# Side-chain requirements for an antibody Fv against a Micrococcales ubiquitin-like domain

A protein surface that mixes carboxylates with exposed hydrophobic groups poses a chemical problem: a binder must cover the nonpolar patches while compensating any charges it removes from water. The site considered here, formed mostly by loops and helices of a ubiquitin-like domain-containing protein from Micrococcales, is such a surface.

Target sequence, possibly one domain of the full protein: MPDRHIDISLEFNGQQLDLRVPTAVTLLRLSELIGTVLAQRGIRMPPRWRLRLKDKALALGDYDVIDDFPVGDGDVFQVVSAAD

Starting antibody Fv: VH: QVQLVESGGGVVRPGRSLRLSCAASGFTFSDYEMNWVRQAPGKGLEWVAYINKYGDKKYYRDSVKGRFTISRDDSKNTLYLQMNSLRTEDTAVYYCARLKSGTTSSGGYLRAMDVWGLGTTVTVSS VL: DIVMTQSPLSLSVTPGEPASISCRSSQSLLSVMGINFLDWYLQKPGHSPQLLIYLASNRASGVPDRFSGSGSGTEYTLKISRVEAEDVGVYYCMQHREMPFTFGQGTKLEIK

Here is the predicted structure of the unmutated complex.
Amino acid sequence: MPDRHIDISLEFNGQQLDLRVPTAVTLLRLSELIGTVLAQRGIRMPPRWRLRLKDKALALGDYDVIDDFPVGDGDVFQVVSAAD
Amino acid sequence: QVQLVESGGGVVRPGRSLRLSCAASGFTFSDYEMNWVRQAPGKGLEWVAYINKYGDKKYYRDSVKGRFTISRDDSKNTLYLQMNSLRTEDTAVYYCARLKSGTTSSGGYLRAMDVWGLGTTVTVSS
Amino acid sequence: DIVMTQSPLSLSVTPGEPASISCRSSQSLLSVMGINFLDWYLQKPGHSPQLLIYLASNRASGVPDRFSGSGSGTEYTLKISRVEAEDVGVYYCMQHREMPFTFGQGTKLEIK
């Protein structure tokens, strides 16, 4: 069965990148998929980073599945540095 | 004084049920993900179950899936493990542990089981 | 499941000497986010486990600086620069990159 996808924006260094992402994945898995896509496009990331949902009072943990939460088309995720 | 205290352990025969409780104090329980970890006599640590802070996402090790249910009641600051159809291989000390996730005071990233309970002993024998 | 393998499984150390414990994983614990999802725990005799090192190299609050963690990917090391009597117990590595979370077999440290 095909996975549900949504169109989101990734906010990073004052830039936005529009992505179509699966939602039957954990936040951790989503972060890995996004990181792989950014690397394939040659985009330089902080040495350690994580995703944060912008402008919603919703704190997703790494093992929360995106489909289980009110996250949908037009939502914005921020790349936040996770320095040592 | 952050603290976790387990209770509900005991000696039961195979096929019976027990419910473990883990009472939390000294922190905002509803802000934390929680785990159960067990340790058979003379053996190492073994992860059992996880529950997210909303109580709606749960994960189990394969050997307990379908028999054990993790749950939480945030109004009572209590984590539970309902253990059904107990087997002798479930004999262990059971620990609850909170999963701390977020930004450290130095701006770094933390994700770890930083507080563990005292443990409660479950013995399954005929 | 990710298999975690510790070595040695036991060691006996003269007080003041260094100790080193290694942990290998069957799959990389390094994420594309640059995070190694590997923690170290100590279980002192008769006590619950306690967190020592999180995310490969970060000391937990209250852990003496004689403890240090290093490594990336599939190989990780816990070092104690000068072993003290209070360091006796069983040391466990644990991965939490993916479920199920899995521990190494444990390394028992004793004072000689």
């Amino acid at each position: 069965m095909p996975d549900r996808h949504i169109d989101i924006s990734l906010e990073f260094n004052g830039q936005q990148l529009d992505l179509r992402v699966p939602t039957a994945v954990t936040l951790l898995r989503l972060s890995e998929l996004i990181g792989t896509v950014l690397a394939q496009r040659g985009i330089r990331m902080p040495p350690r980073w994580r995703l944060r949902l912008k402008d919603k009072a919703l704190a997703l943990g790494d093992y929360d599945v995106i489909d289980d939460f009110p996250v949908g088309d037009g939502d914005v995720f921020q790349v936040v540095s996770a320095a040592d | 004084q952050v603290q976790l205290v387990e209770s509900g352990g005991g000696v039961v025969r195979p096929g019976r049920s027990l419910r473990l409780s883990c009472a939390a104090s000294g922190f905002t329980f509803s802000d934390y993900e929680m785990n159960w970890v067990r340790q058979a006599p003379g053996k190492g640590l073994e992860w059992v179950a996880y529950i997210n802070k909303y109580g709606d996402k749960k994960y189990y090790r394969d050997s307990v899936k379908g028999r054990f249910t993790i749950s939480r009641d945030d109004s009572k600051n209590t984590l539970y493990l309902q253990m059904n159809s107990l087997r002798t291989e479930d004999t262990a000390v059971y620990y609850c542990a909170r999963l701390k996730s977020g930004t450290t005071s130095s701006g770094g990233y933390l994700r770890a089981m930083d507080v563990w309970g005292l443990g409660t002993t479950v013995t399954v024998s005929s | 499941d990710i298999v975690m393998t510790q070595s040695p499984l036991s060691l006996s150390v003269t007080p003041g000497e260094p100790a080193s414990i290694s942990c290998r994983s069957s799959q990389s614990l390094l994420s594309v986010m640059g995070i190694n999802f590997l923690d170290w725990y100590l279980q002192k005799p008769g006590h619950s486990p306690q967190l020592l090192i999180y995310l490969a190299s970060n000391r937990a609050s209250g852990v003496p600086d004689r403890f240090s963690g290093s490594g990336s990917g599939t190989e990780y090391t816990l070092k104690i620069s000068r072993v003290e009597a209070e360091d006796v117990g069983v040391y466990y590595c644990m991965q939490h990159r993916e479920m199920p979370f899995t521990f190494g077999q444990g390394t028992k440290l004793e004072i000689k």

All structures and binding outcomes described here are computed, and none rests on an experimental measurement. Binder residues are marked HC (heavy chain) or LC (light chain), and unmarked residues belong to the target. Numbering is sequential along each chain. Each variant is built on, and compared with, the best design so far, called the incumbent.

## The light-chain loops

The change LC H96→I replaces a CDR-L3 histidine whose backbone hydrogen-bonds to Y63. The predicted result is a large loss in affinity. The variant cannot be placed reliably on the target. Isoleucine offers the same backbone groups, so the histidine side chain may contribute through its polarity or by shaping the loop.

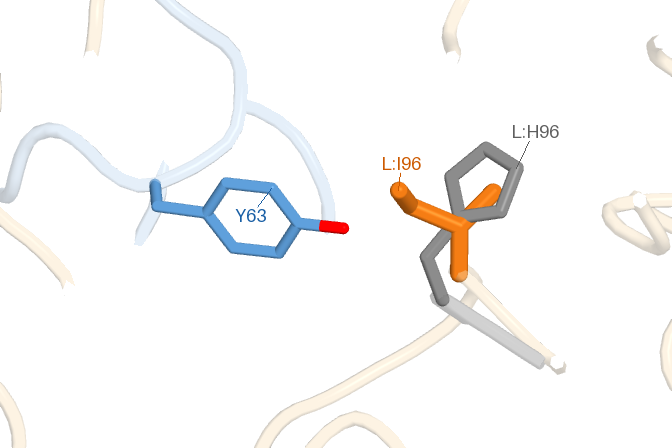
LC H96→I near Y63, overlaid on the incumbent's pose, with the old side chain in gray, the new one in orange and the target in blue. Throughout, dashed lines are the polar contacts of just the one model drawn; the discussion ignores those that don't recur across predictions.

LC M33→L alters a CDR-L1 residue that lies against S31, E32 and W49 and shares a main-chain hydrogen bond with W49. Carrying leucine, the binder is predicted to be severely impaired. No dependable binding geometry emerges, and one inference is that a branched side chain fits poorly where flexible methionine lies.

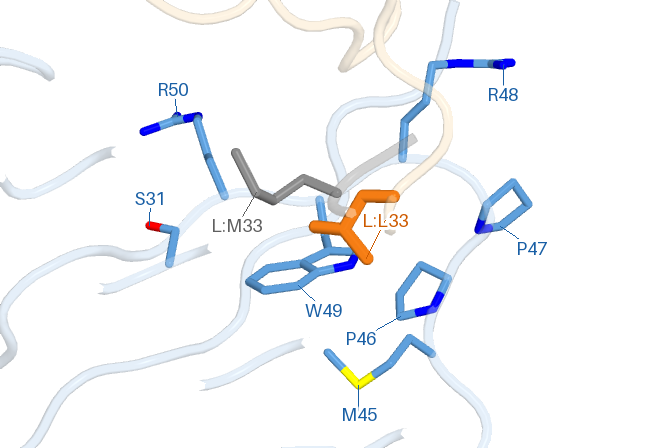
LC M33→L overlaid on the incumbent's pose, with S31 and the target segment from M45 to R50.

LC F101→D puts a carboxylate in place of a CDR-L3 ring that rests on Y63. This change should make binding much weaker. The modelled complex is uncertain, but burying a charge beside the target's aromatic ring would plausibly be costly.

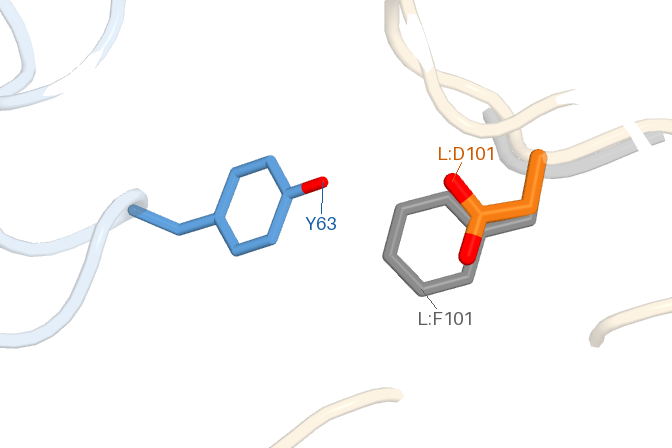
LC F101→D beside Y63, overlaid on the incumbent's pose.

## CDR-H2 and accompanying light-chain positions

HC K53→V + LC G34→K changes a lysine that packs against A59 and a glycine that grazes P47 and R48. For this pair, the computed verdict is strongly unfavorable. With no trustworthy pose and neither change made alone, the cost cannot be assigned to either position.

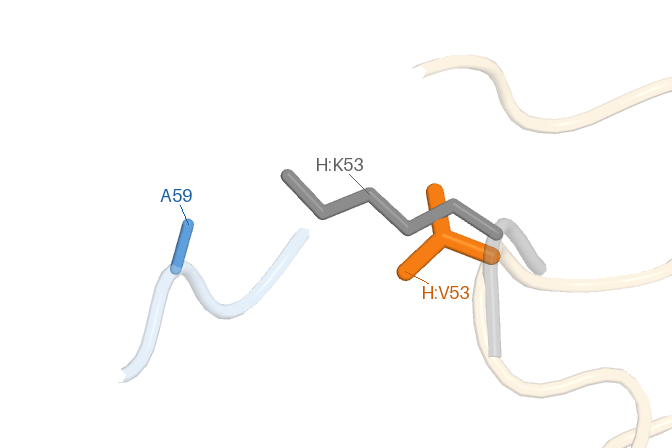
HC K53→V beside A59, overlaid on the incumbent's pose.

HC Y59→M removes a tyrosine that hydrogen-bonds to the backbone of Y63. The prediction is no real difference in affinity, and the incumbent stays. Methionine finds no lasting partner, and HC K57 loses both its packing against V65 and its salt bridge to D68. These interactions appear to contribute little in this background.

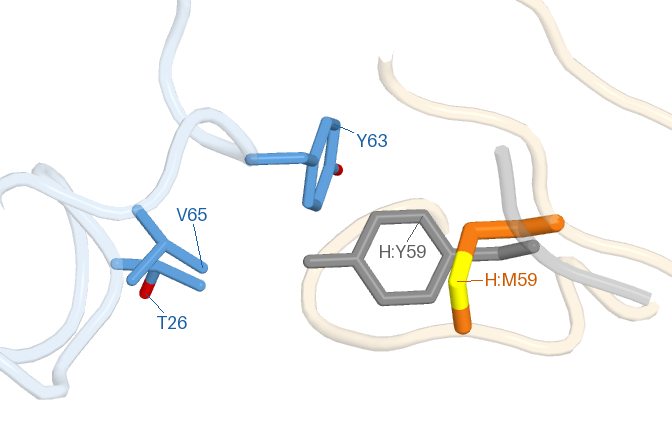
HC Y59→M with T26, Y63 and V65.

HC Y54→L replaces a tyrosine that covers L58 and F69 and hydrogen-bonds to the backbone of A59. With leucine here, modelled binding is impaired relative to the incumbent. The new contacts cannot be established, although leucine lacks both the broad ring and the hydroxyl that probably suit this patch.

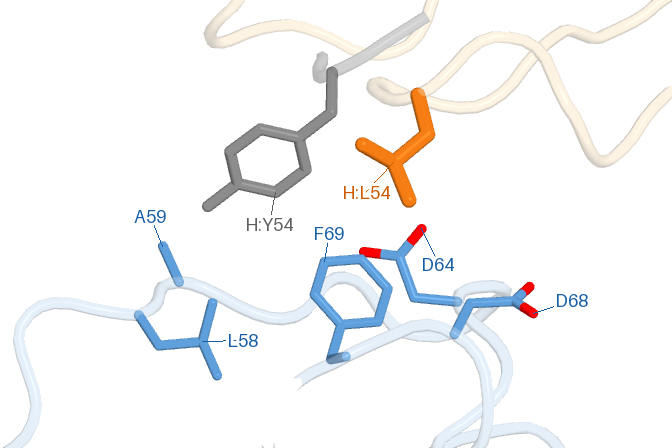
HC Y54→L with L58, A59, D64, D68 and F69.

HC K53→R + HC D56→I changes the lysine against A59 and an aspartate at the fringe of D68 and F69. Adding the pair is expected to make binding much tighter, and this variant becomes the incumbent. HC R53 only brushes A59 and HC I56 has no persistent contact, while HC Y59 gains packing against Y63 and HC K57 loses its salt bridge to D68. These contacts hardly explain so large a gain. Removing a negative charge near D68 may relieve repulsion, but the effects of the two changes cannot be separated.

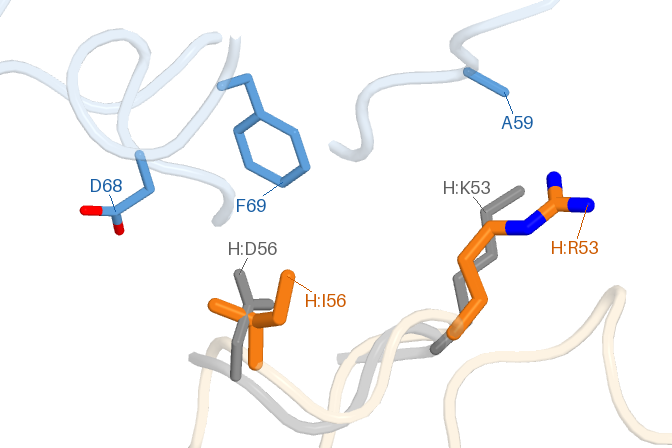
HC K53→R + HC D56→I with A59, D68 and F69.

HC R53→Y + LC R97→L replaces two arginines, the first lightly touching A59 and the second forming a salt bridge with E32. The predicted verdict on binding is strongly unfavorable. HC Y53 merely skims A59 and G61, LC L97 makes only glancing contact with L28, E32 and Y63, and HC R111 loses its hydrogen bond to Y63. Loss of the E32 charge pair is a plausible cause, though the heavy-chain change may share responsibility.

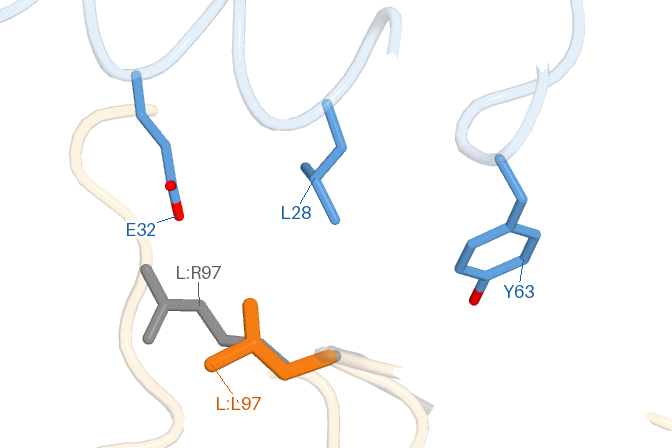
LC R97→L with L28, E32 and Y63.

HC N52→K exchanges an amide that hydrogen-bonds to D64 for a longer, cationic side chain. The calculations point to a large loss in affinity. They yield no reliable pose. Although lysine complements the charge of D64, the position probably has room only for a compact partner.

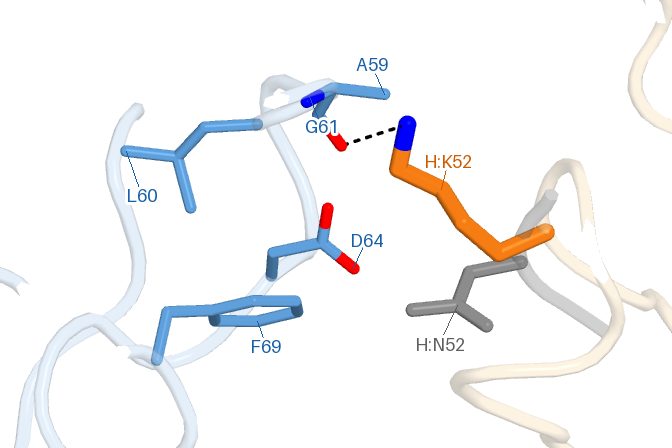
HC N52→K with A59, L60, G61, D64 and F69.

## CDR-L1 and the target helix

LC V32→F enlarges a valine seated against the helical residues E32 and G35. Carrying phenylalanine, the binder is computed to bind far less well. The ring lies on T36 instead, and neighboring LC M33 trades its contact with E32 for one with L28. The added bulk may disturb how the loop sits on the helix.

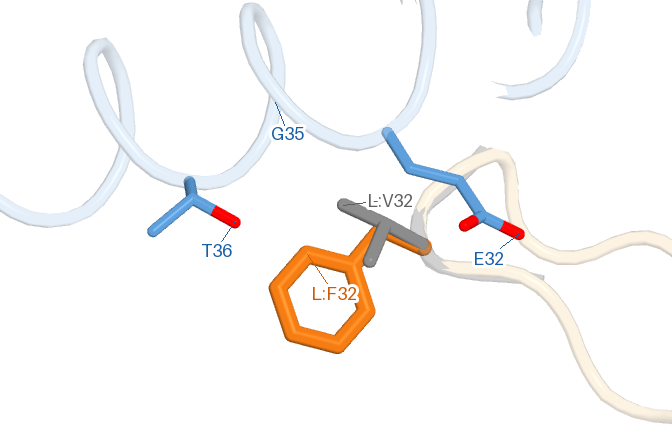
LC V32→F with E32, G35 and T36.

LC F37→Y adds a hydroxyl to a ring that packs against L28. The addition is predicted to tighten binding, and it is carried forward. Tyrosine keeps the L28 contact, HC R53 settles against A59, HC I56 meets F69, and the LC V32 backbone gains a hydrogen bond to E32, while HC Y109 loses its bond to D62. The hydroxyl has no evident target partner, so the benefit may come from a small adjustment across the interface.

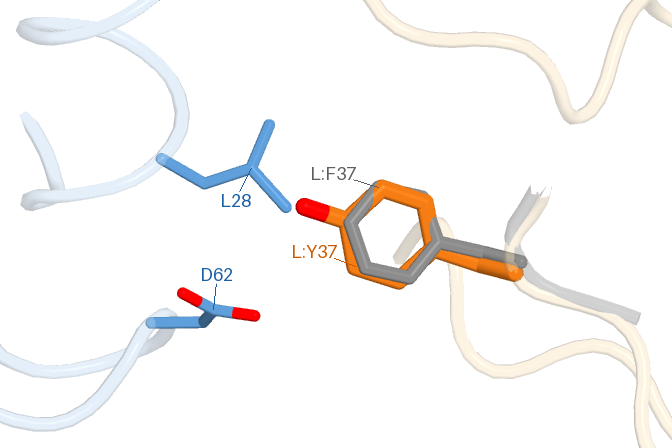
LC F37→Y with L28 and D62.

HC S106→T + LC S31→G alters a CDR-H3 serine with no stable target contact and a CDR-L1 serine at the edge of E32. Here the computed verdict is strongly unfavorable. Neither new residue gains a contact, and the binder loses the packing of HC I56 against F69 along with the hydrogen bonds from HC T103 to R50 and from the LC V32 backbone to E32. Glycine may loosen CDR-L1, but an effect of threonine on CDR-H3 cannot be excluded.

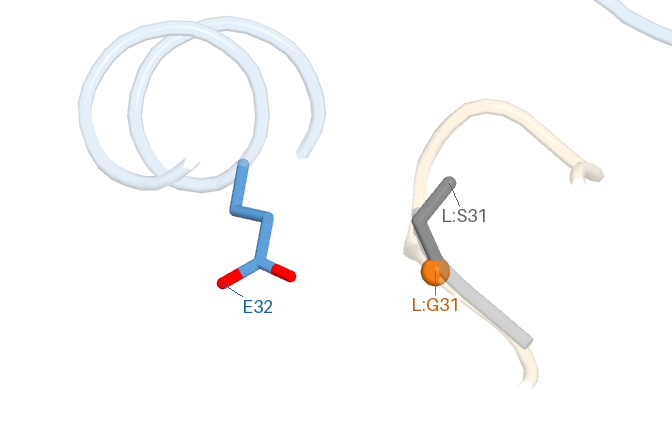
LC S31→G beside E32.

LC M33→Q places an amide where methionine now contacts L28, S31, E32 and W49. The expected result is a large drop in affinity. Glutamine retains S31 and W49, including the main-chain bond, but gives up L28 and E32. Hydrogen bonds from the LC V32 backbone to E32 and from the LC H96 side chain to Y63 also disappear. Similar length is apparently insufficient without methionine's nonpolar character.

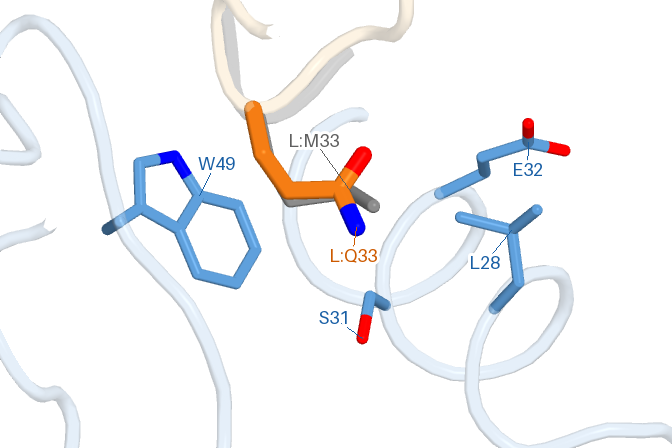
LC M33→Q with L28, S31, E32 and W49.

LC M33→L is next made in the current background, replacing the same methionine between L28, S31, E32 and W49. With this change, predicted binding is greatly impaired. Leucine preserves the main-chain bond and all the packing except that against E32, and LC I35 gains contact with R48. Both leucine and glutamine lose E32, which suggests that the site needs a side chain that is at once long, unbranched and nonpolar.

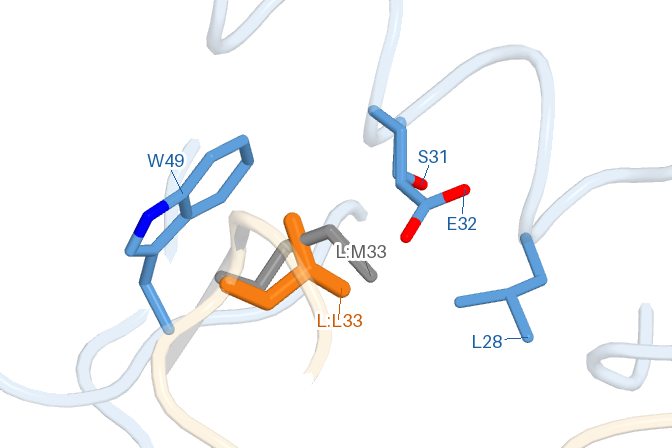
LC M33→L with L28, S31, E32 and W49.

LC Y37→I swaps the ring against L28 for a β-branched aliphatic group. The swap should weaken modelled binding greatly. Isoleucine still reaches L28, but CDR-H2 loses the packing of HC R53 against A59, HC Y54 against L58 and HC I56 against F69. An aromatic ring here may help orient the whole Fv on the target.

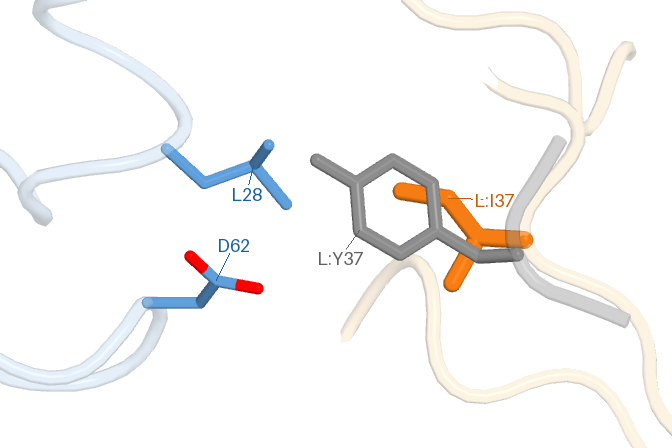
LC Y37→I with L28 and D62.

## Around Y63, the helix and D64

LC F101→V shortens the side chain resting on Y63 while keeping it nonpolar. The predicted verdict is neutral, and the incumbent keeps phenylalanine. Valine scarcely reaches Y63, LC H96 loses its side-chain hydrogen bond to that residue, and HC I56 shifts from F69 to D68. The earlier result with aspartate therefore probably reflects the added charge more than the missing ring.

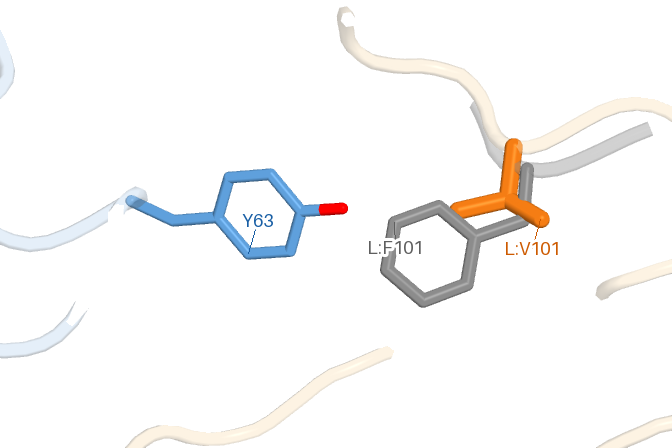
LC F101→V beside Y63.

LC V32→F is made again, now that the valine both packs against E32 and G35 and hydrogen-bonds to E32 through its backbone. The prediction is a large loss in affinity. Phenylalanine keeps all these interactions and adds T36 and A39, so the contacts do not explain the outcome. Strain from fitting a large ring against the helix would be consistent with the results in both backgrounds.

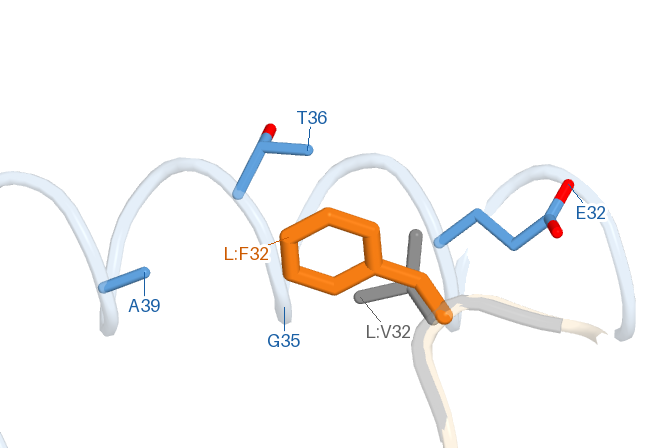
LC V32→F with E32, G35, T36 and A39.

HC K57→T shortens a lysine that by now only skirts Y63, D64, V65 and D68. Carrying threonine, the binder is improved in predicted binding and becomes the incumbent. HC T57 packs against D64 and hydrogen-bonds to it, joining HC N52 at that residue. A short hydroxyl-bearing side chain probably provides a better-positioned partner than a mobile lysine does.

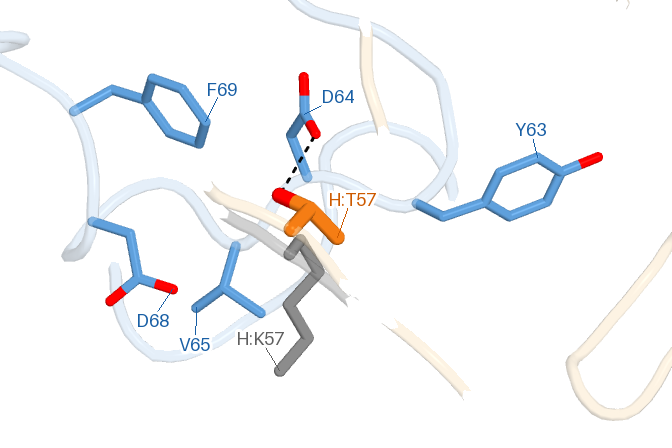
HC K57→T with Y63, D64, V65, D68 and F69.

## The complete interface

The best design carries HC K53→R + HC D56→I + HC K57→T + LC F37→Y. It is predicted to bind far better than the starting Fv, and its interface is modelled with confidence.

Its sequence is: VH: QVQLVESGGGVVRPGRSLRLSCAASGFTFSDYEMNWVRQAPGKGLEWVAYINRYGITKYYRDSVKGRFTISRDDSKNTLYLQMNSLRTEDTAVYYCARLKSGTTSSGGYLRAMDVWGLGTTVTVSS VL: DIVMTQSPLSLSVTPGEPASISCRSSQSLLSVMGINYLDWYLQKPGHSPQLLIYLASNRASGVPDRFSGSGSGTEYTLKISRVEAEDVGVYYCMQHREMPFTFGQGTKLEIK

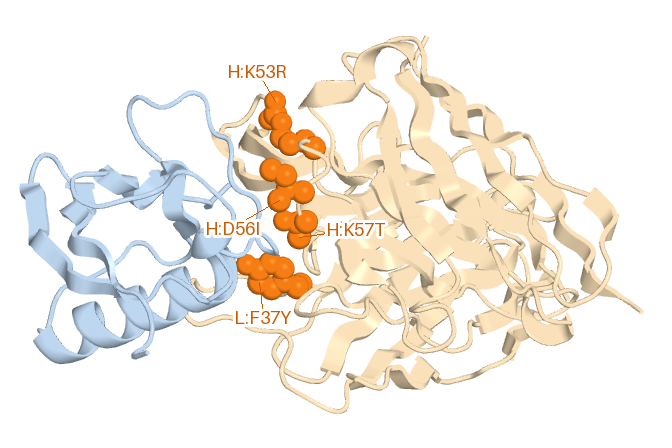
The whole final complex, with the target in pale blue, the binder in pale orange and the side chains that differ from the start as orange spheres.

Along the target helix, the predictions favor a compact valine at LC 32, methionine at LC 33 reaching across to W49, and an aromatic residue, preferably tyrosine, at LC 37 against L28. They also support keeping LC R97 opposite E32, although its replacement is examined only in a paired change.

Around Y63, the favored design retains histidine at LC 96 and surrounds the target ring with HC Y50, HC Y59, HC R111, LC M99 and LC F101. Of these, HC 59 tolerates methionine and LC 101 tolerates valine. HC R111 also pairs with D62, and HC T103 and HC Y109 engage R50, but no variant changes these positions. In CDR-H2, the predictions favor short, neutral hydrogen-bonding residues at HC 52 and HC 57 for D64, tyrosine at HC 54 for L58 and the A59 backbone, and arginine at HC 53 together with isoleucine at HC 56.

The predictions disfavor a carboxylate at LC 101, a bulky ring at LC 32, branched or polar substitutes for LC M33, and aliphatic replacements for the rings at LC 37, LC 96 and HC 54. They also disfavor lysine at HC 52: even beside an acidic target residue, side-chain length and placement appear to matter more than opposite charge alone.